The target is a transcription regulator AsnC/Lrp ligand binding domain-containing protein from the TACK group.

Target sequence: MSWLVKACVLIKAVPTKMDNILRYLQGLPQVRKAYFVYGRFDIACFIEAGSPSEVAELTAKINSVEGVRSTETLMEA

Starting antibody Fv, numbered sequentially along each chain: VH: EVQLVESGGGLVKPGGSLRLSCAASGFDFSDYFMSWVRQTPEKRLEWVATIDDDGSDTYFPDSVQGRFTISRDNAKNSLYLQMNSLRAEDTAVYYCARSSNSIHNWGIWSWGQGTTVTVSS VL: DIVMTQTPLSLSVTPGQPASISCKSSQSLVDDGGLTSLNWYLQKPGQSPQLLIYLVSDRFSGVPDRFSGSGSGTDFTLKISRVEAEDVGVYYCLQGTYLPPTFGGGTKVEIK

Predicted complex (target, then binder):
Amino acid sequence: MSWLVKACVLIKAVPTKMDNILRYLQGLPQVRKAYFVYGRFDIACFIEAGSPSEVAELTAKINSVEGVRSTETLMEA
Amino acid sequence: EVQLVESGGGLVKPGGSLRLSCAASGFDFSDYFMSWVRQTPEKRLEWVATIDDDGSDTYFPDSVQGRFTISRDNAKNSLYLQMNSLRAEDTAVYYCARSSNSIHNWGIWSWGQGTTVTVSS
Amino acid sequence: DIVMTQTPLSLSVTPGQPASISCKSSQSLVDDGGLTSLNWYLQKPGQSPQLLIYLVSDRFSGVPDRFSGSGSGTDFTLKISRVEAEDVGVYYCLQGTYLPPTFGGGTKVEIK
Repeated sequence: MSWLVKACVLIKAVPTKMDNILRYLQGLPQVRKAYFVYGRFDIACFIEAGSPSEVAELTAKINSVEGVRSTETLMEA
Repeated sequence: EVQLVESGGGLVKPGGSLRLSCAASGFDFSDYFMSWVRQTPEKRLEWVATIDDDGSDTYFPDSVQGRFTISRDNAKNSLYLQMNSLRAEDTAVYYCARSSNSIHNWGIWSWGQGTTVTVSS
Repeated sequence: DIVMTQTPLSLSVTPGQPASISCKSSQSLVDDGGLTSLNWYLQKPGQSPQLLIYLVSDRFSGVPDRFSGSGSGTDFTLKISRVEAEDVGVYYCLQGTYLPPTFGGGTKVEIK
């Protein structure tokens, strides 16, 4: 069976774009859950991917979405 | 690997009822919206129903609204479609589907093998 | 409901040659936030459909790079740069931007 990589991508976002970003994330095949959070980041996005390189590719795509300021990725143990 | 196995299809007369089941494995079932999609004998694909991850919201097209009910049992990793007041046009292969977690950006990530429903006199 | 029209209905291709499939929607698939949910699926003979492309142009995991999607608004295209025997089947587009999600009628691809 293929081993899945689990990660959480934390996103800082332009406030007026937060709903659009969430809608984008929720329609991605690698995304288990995504929701608004409060604090240093605005959105938490929990993903499953087939490899660490797929996580990196997805994070790059997320960073290019209009209104995404920055991301940090936390790999799950 | 993701596995979706449908059952419960068969031959039924117009006005009859059937209950379809889908056994899911290989992913965290309770994290995902689940859907039913059907393929008619003419090979057209049609969305039939979607249920959110905890079962609190359900969605249907007008063609089945009021006749079909979708439900899930997250403890058993199972999805269900109750089909009532069946019509000839409901004849199709019914697929269980793991779908996106949004009705506003909806897509299908995984499909089952399908179960055949035939509605005929 | 949004009508998705695929052309051609069928396509016969010599192995190694390109193929192109069109999908046109009856209205724009771009929502208020600029999102377009347009997916492509392949149903090989005797199999369930499988995802190839999502969000117009993103390849699903494990899909060869000979498959590419493009388009905007109402006009969308799936291209196969070099058709192989394993690419035979029926291709469907799906719009998921607006309820109800609706599929195109399918395009059958054969090897001649």

All structures and binding effects described here come from computation, and none has been measured.

The first step, VL Tyr54His, is predicted to diminish binding. The framework tyrosine lies against Leu28 and Pro29 in a target loop and hydrogen-bonds to the neighboring Gln30. Histidine keeps only the Pro29 contact, probably because its smaller, more polar ring covers less of the loop. The starting design remains the incumbent.

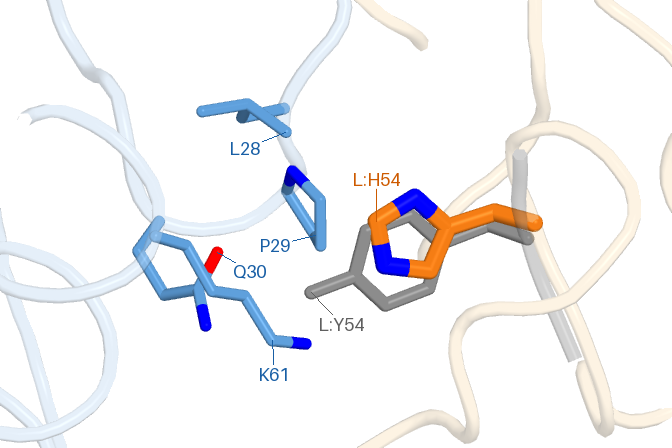
VL Tyr54His near target Leu28, Pro29, Gln30 and Lys61, with the old side chain in gray, the new one in orange and target residues in blue. Here and below, any dashes link polar atoms that lie close in one sampled model; the text follows the consensus of the predictions, so the two can differ.

With VH Tyr32Trp/VL Tyr54Val/VL Leu55Ala, predicted binding is about the same. In CDR-H1, the larger tryptophan adds target Val31 to the existing contact with target Arg32, and VH Asp31 also settles against that arginine. On the VL side, valine reaches only target Pro29, and alanine gives up the leucine's contact with target Tyr24. Gains on VH may offset losses on VL, but the three effects cannot be separated. None of these mutations is kept.

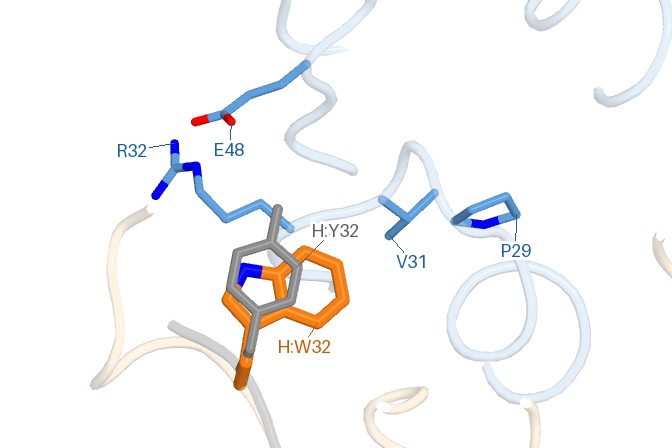
VH Tyr32Trp with target Pro29, Val31, Arg32 and Glu48.

VH Asp31Gln also leaves the score essentially level. The CDR-H1 aspartate rests against target Lys33, whereas the neutral glutamine rests against target Arg32, so one neighbor on the strand is traded for another. The hydrogen bond from VL Tyr54 to target Gln30 disappears too, which suggests that this bond alone is not decisive. The incumbent is unchanged.

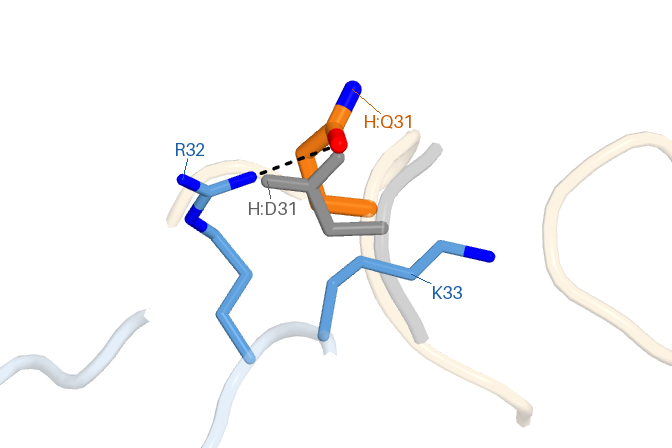
VH Asp31Gln beside target Arg32 and Lys33.

Next comes VH Tyr32Leu, which is expected to make a stronger binder. Tyrosine and leucine both lie against target Arg32, so the contacts do not explain the gain. A compact nonpolar side chain may simply fit the aliphatic stem of the arginine more comfortably. This variant becomes the incumbent.

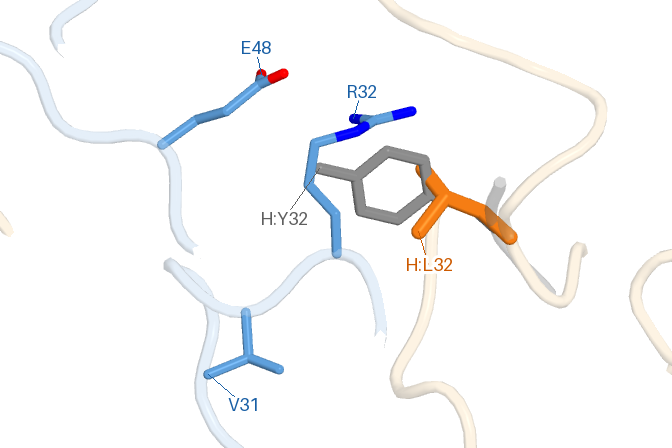
VH Tyr32Leu with target Val31, Arg32 and Glu48.

On that background, VH Asn101Gln is predicted to boost binding. This CDR-H3 position keeps its backbone-to-backbone hydrogen bond with target Gln26. The asparagine also hydrogen-bonds to the backbone of target Arg32, while the glutamine, one methylene longer, packs against that residue instead. Elsewhere, VH Asp28 no longer sits close to the similarly charged target Glu48. Better packing or reduced repulsion could account for the improvement, and the mutation is carried forward.

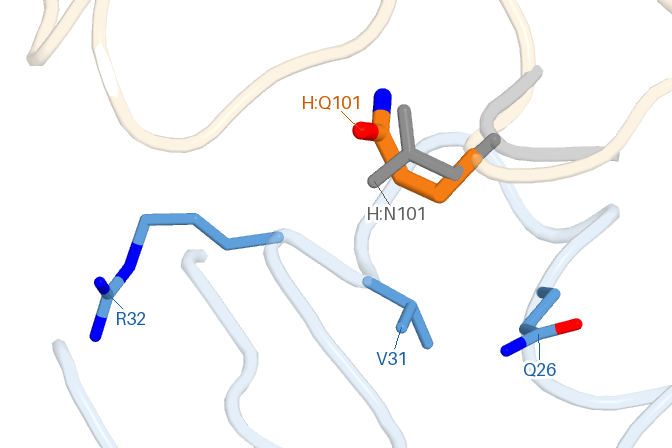
VH Asn101Gln among target Gln26, Val31 and Arg32.

VH Asp28Ala makes no appreciable difference to predicted binding. In the incumbent, this CDR-H1 aspartate has no consistent partner on the target, and alanine only grazes target Arg32. With so little contact on either side of the change, the charge appears dispensable. The mutation is not adopted at this step.

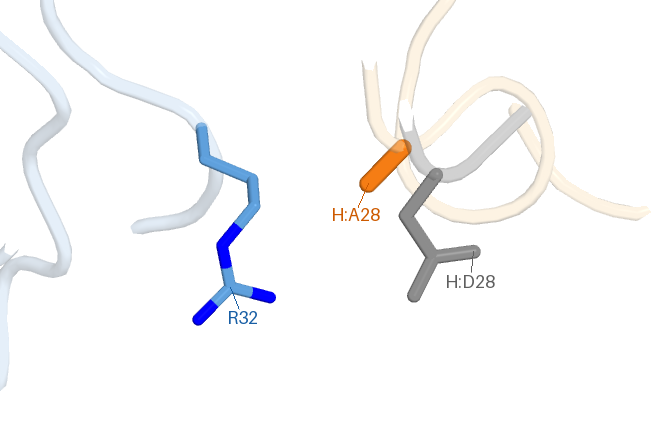
VH Asp28Ala near target Arg32.

The VH Ser102Tyr variant is predicted to bind much more weakly. The small CDR-H3 serine sits against Gln26 on a target helix. Tyrosine touches both that residue and target Arg23, but VH His104 loses its own contact with the arginine. The likely problem is a bulky ring crowding the space between CDR-H3 and the helix, so touching an extra residue does not help. The incumbent keeps its serine.

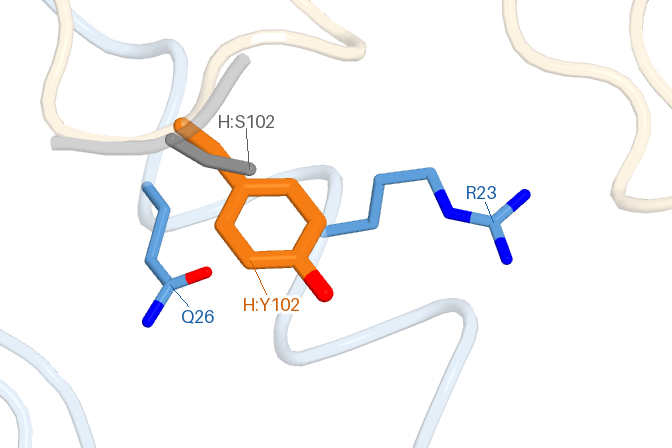
VH Ser102Tyr against target Arg23 and Gln26.

VH Gly26Arg/VH Ser102Pro/VL Tyr54Thr is far inferior by the score. The CDR-H1 glycine only brushes target Met1, and arginine finds no lasting partner. Proline loses the serine's contact with target Gln26, and threonine holds only Pro29 of the target loop. VH Gln101 exchanges its backbone-to-backbone bond with target Gln26 for a different hydrogen bond to that residue, perhaps because the adjacent proline constrains CDR-H3. The salt bridge from VL Asp58 to target Lys61 also breaks. No single mutation can be blamed, and all three are dropped.

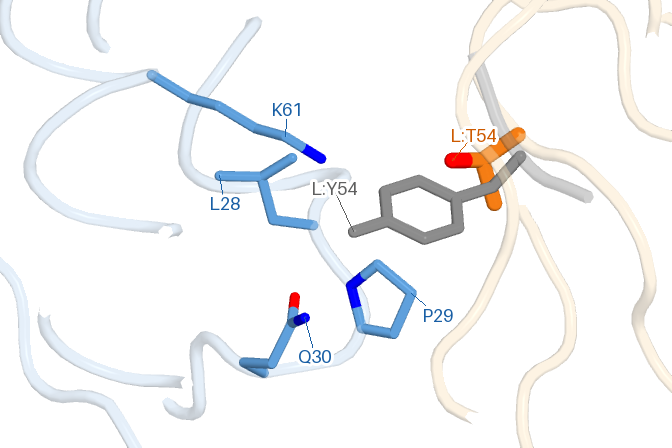
VL Tyr54Thr with target Leu28, Pro29, Gln30 and Lys61.

For VL Tyr54Gln alone, predicted binding is much weaker. Glutamine can form hydrogen bonds, yet it keeps only target Pro29 and loses target Leu28 and Gln30. VH Ser102 and VH His104 also let go of target Gln26 and Arg23, respectively, and a new backbone hydrogen bond from VL Gly33 to target Asn20 does not make up the difference. These scattered changes suggest that the tyrosine helps seat the whole Fv. The incumbent stands.

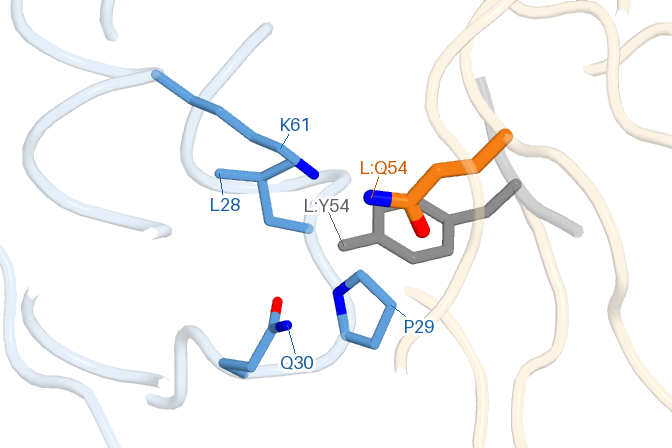
VL Tyr54Gln near target Leu28, Pro29, Gln30 and Lys61.

VL Tyr54Met is likewise expected to give a much weaker binder. Methionine again contacts only target Pro29. VH Arg98 gains a hydrogen bond to that proline's backbone, but two salt bridges are lost, VH Asp31 to target Lys33 and VL Asp58 to target Lys61. Neither a polar nor a nonpolar flexible chain replaces the tyrosine, which points to the value of a flat ring against the proline. The milder loss with histidine fits that reading, though the neutral combination containing valine shows that a ring is not required in every context. Tyrosine stays.

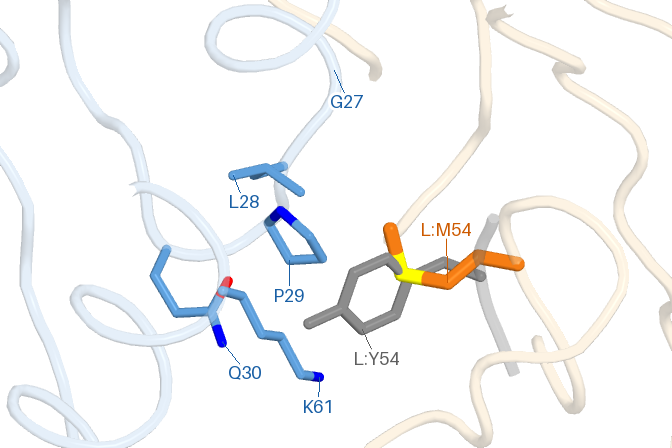
VL Tyr54Met with target Gly27, Leu28, Pro29, Gln30 and Lys61.

The combination VH Arg98Met/VH His104Glu/VL Asp31Gln is predicted to diminish binding. In CDR-H3, methionine loses the arginine's marginal contact with target Pro29, while glutamate adds a salt bridge to target Arg23. However, the CDR-L1 glutamine gives up the aspartate's salt bridge to the same arginine, and the one from VL Asp32 goes as well. VH Asp31 swaps its salt bridge with target Lys33 for a backbone hydrogen bond, VH Ser102 leaves target Gln26, and VH Asp28 again approaches target Glu48. One new ion pair plausibly fails to repay the CDR-L1 losses, although no mutation is isolated. The set is discarded.

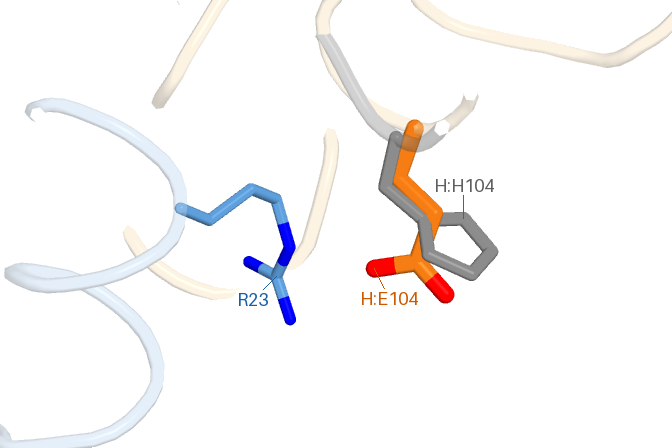
VH His104Glu beside target Arg23.

VH Asp28Ala/VH Ser102Asn/VH Trp109Phe is predicted to bind more tightly. Position 28 has no steady contact before or after. Asparagine turns the serine's simple contact with target Gln26 into a hydrogen bond and also reaches target Arg23, with much less bulk than the earlier tyrosine. In CDR-H3, phenylalanine retains target Leu28 and Pro29 but releases Gly27, which VH Ser100 now touches. VH Gln101 gains a hydrogen bond to the backbone of target Val31, and VH Asp31 trades its salt bridge with target Lys33 for a backbone hydrogen bond. VH His104 loses target Arg23, and VL Tyr54 loses target Leu28.

Since VH Asp28Ala is neutral alone, the gain probably comes from one or both CDR-H3 changes, but their shares are unknown. All three mutations enter the incumbent.

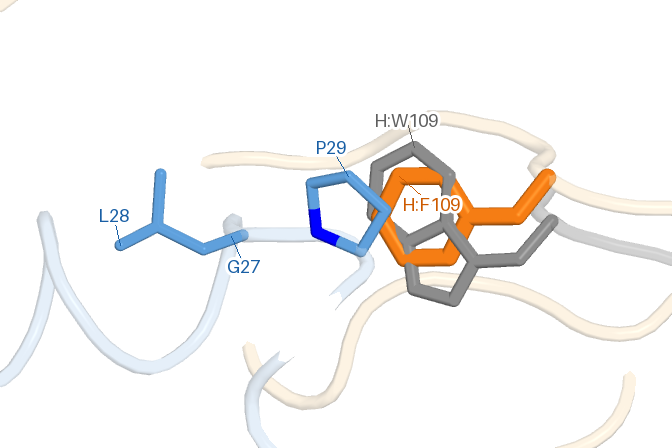
VH Trp109Phe against target Gly27, Leu28 and Pro29.

Predicted binding holds roughly steady with VH Leu32Ile. Leucine packs against target Arg32, while its beta-branched isomer makes only glancing contact. Close packing here therefore seems less important than the earlier gain might imply, and shedding the tyrosine may be what helps. Leucine is retained.

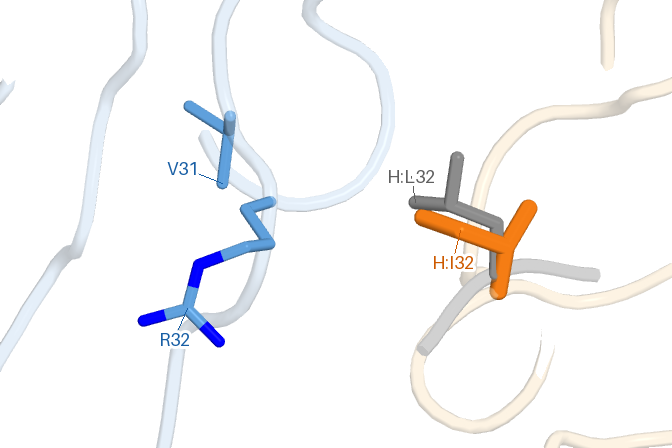
VH Leu32Ile near target Val31 and Arg32.

VL Tyr98His scores about the same as the incumbent. Neither side chain at this CDR-L3 position makes a sustained contact with the target, which fits the lack of effect. The backbone hydrogen bond between VH Asp31 and target Lys33 drops out without evident cost. The mutation is not kept.

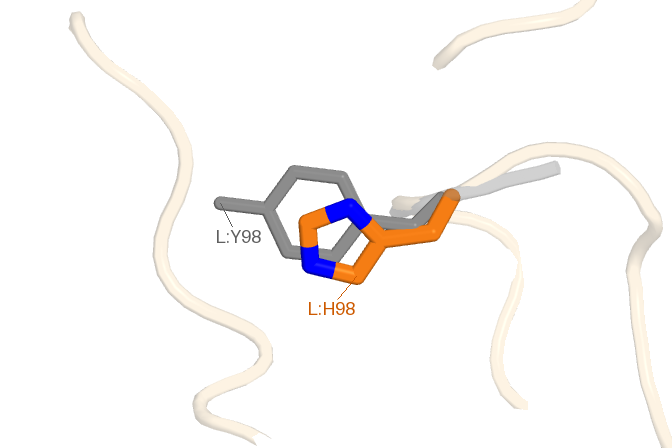
VL Tyr98His, with no target residue close enough to be drawn.

With VH Gln101Leu, the expected binding strength is again little changed. Leucine preserves both the backbone-to-backbone bond and the packing with target Gln26, but it replaces the hydrogen bonds to the backbone of target Val31 and Arg32 with nonpolar contact against the valine. Target Lys33 also loses its backbone hydrogen bond with VH Asp31 and its salt bridge with VH Asp53. Hydrophobic packing can apparently stand in for the polar contacts here. The incumbent keeps glutamine.

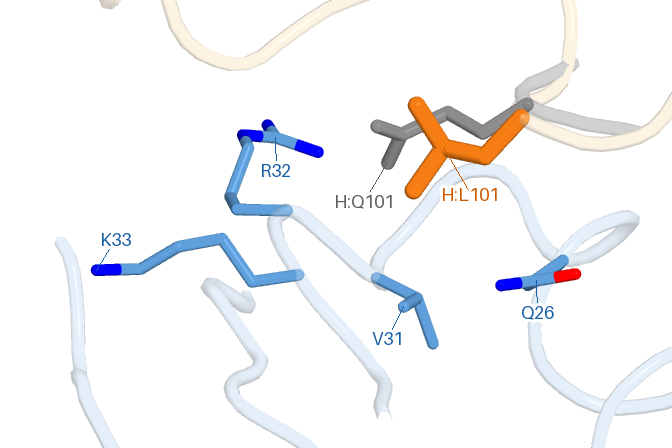
VH Gln101Leu among target Gln26, Val31, Arg32 and Lys33.

The best design overall carries VH Asp28Ala/Tyr32Leu/Asn101Gln/Ser102Asn/Trp109Phe with an unchanged VL. It is predicted to bind much more tightly than the starting Fv, and its interface is modelled with confidence.

Final sequence: VH: EVQLVESGGGLVKPGGSLRLSCAASGFAFSDLFMSWVRQTPEKRLEWVATIDDDGSDTYFPDSVQGRFTISRDNAKNSLYLQMNSLRAEDTAVYYCARSSQNIHNWGIFSWGQGTTVTVSS VL: DIVMTQTPLSLSVTPGQPASISCKSSQSLVDDGGLTSLNWYLQKPGQSPQLLIYLVSDRFSGVPDRFSGSGSGTDFTLKISRVEAEDVGVYYCLQGTYLPPTFGGGTKVEIK

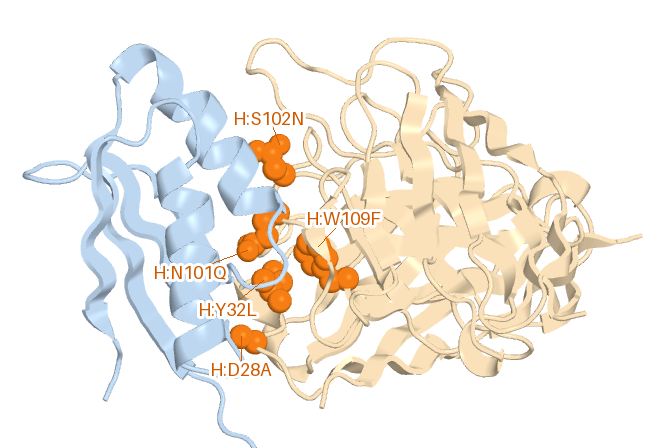
The final complex, with the target in pale blue, the binder in pale orange and side chains that differ from the start as orange spheres.

For this target, the predictions favor aromatic cover over the Leu28 and Pro29 loop, supplied by VH Phe109, VL Phe60 and especially VL Tyr54. Along the target helix, they favor a compact polar residue at VH 102, the backbone bond from VH 101 to target Gln26, and VH Asn105 bonding to the backbone of target Arg23, while VL Leu35 and Leu55 cover target Tyr24. Glutamine or leucine suits VH 101, and leucine or isoleucine suits VH 32.

Acidic side chains meet the target's positive charges in the best model: VL Asp31 pairs with Arg23, VL Asp58 with Lys61, VH Asp31 with Arg32 and VH Asp53 with Lys33, although the last two appear less essential. The changes to avoid are replacing VL Tyr54 on its own and putting a bulky ring at VH 102. Proline at VH 102 and loss of the charge at VL 31 also deserve caution, though each appears only within a combination predicted to weaken binding.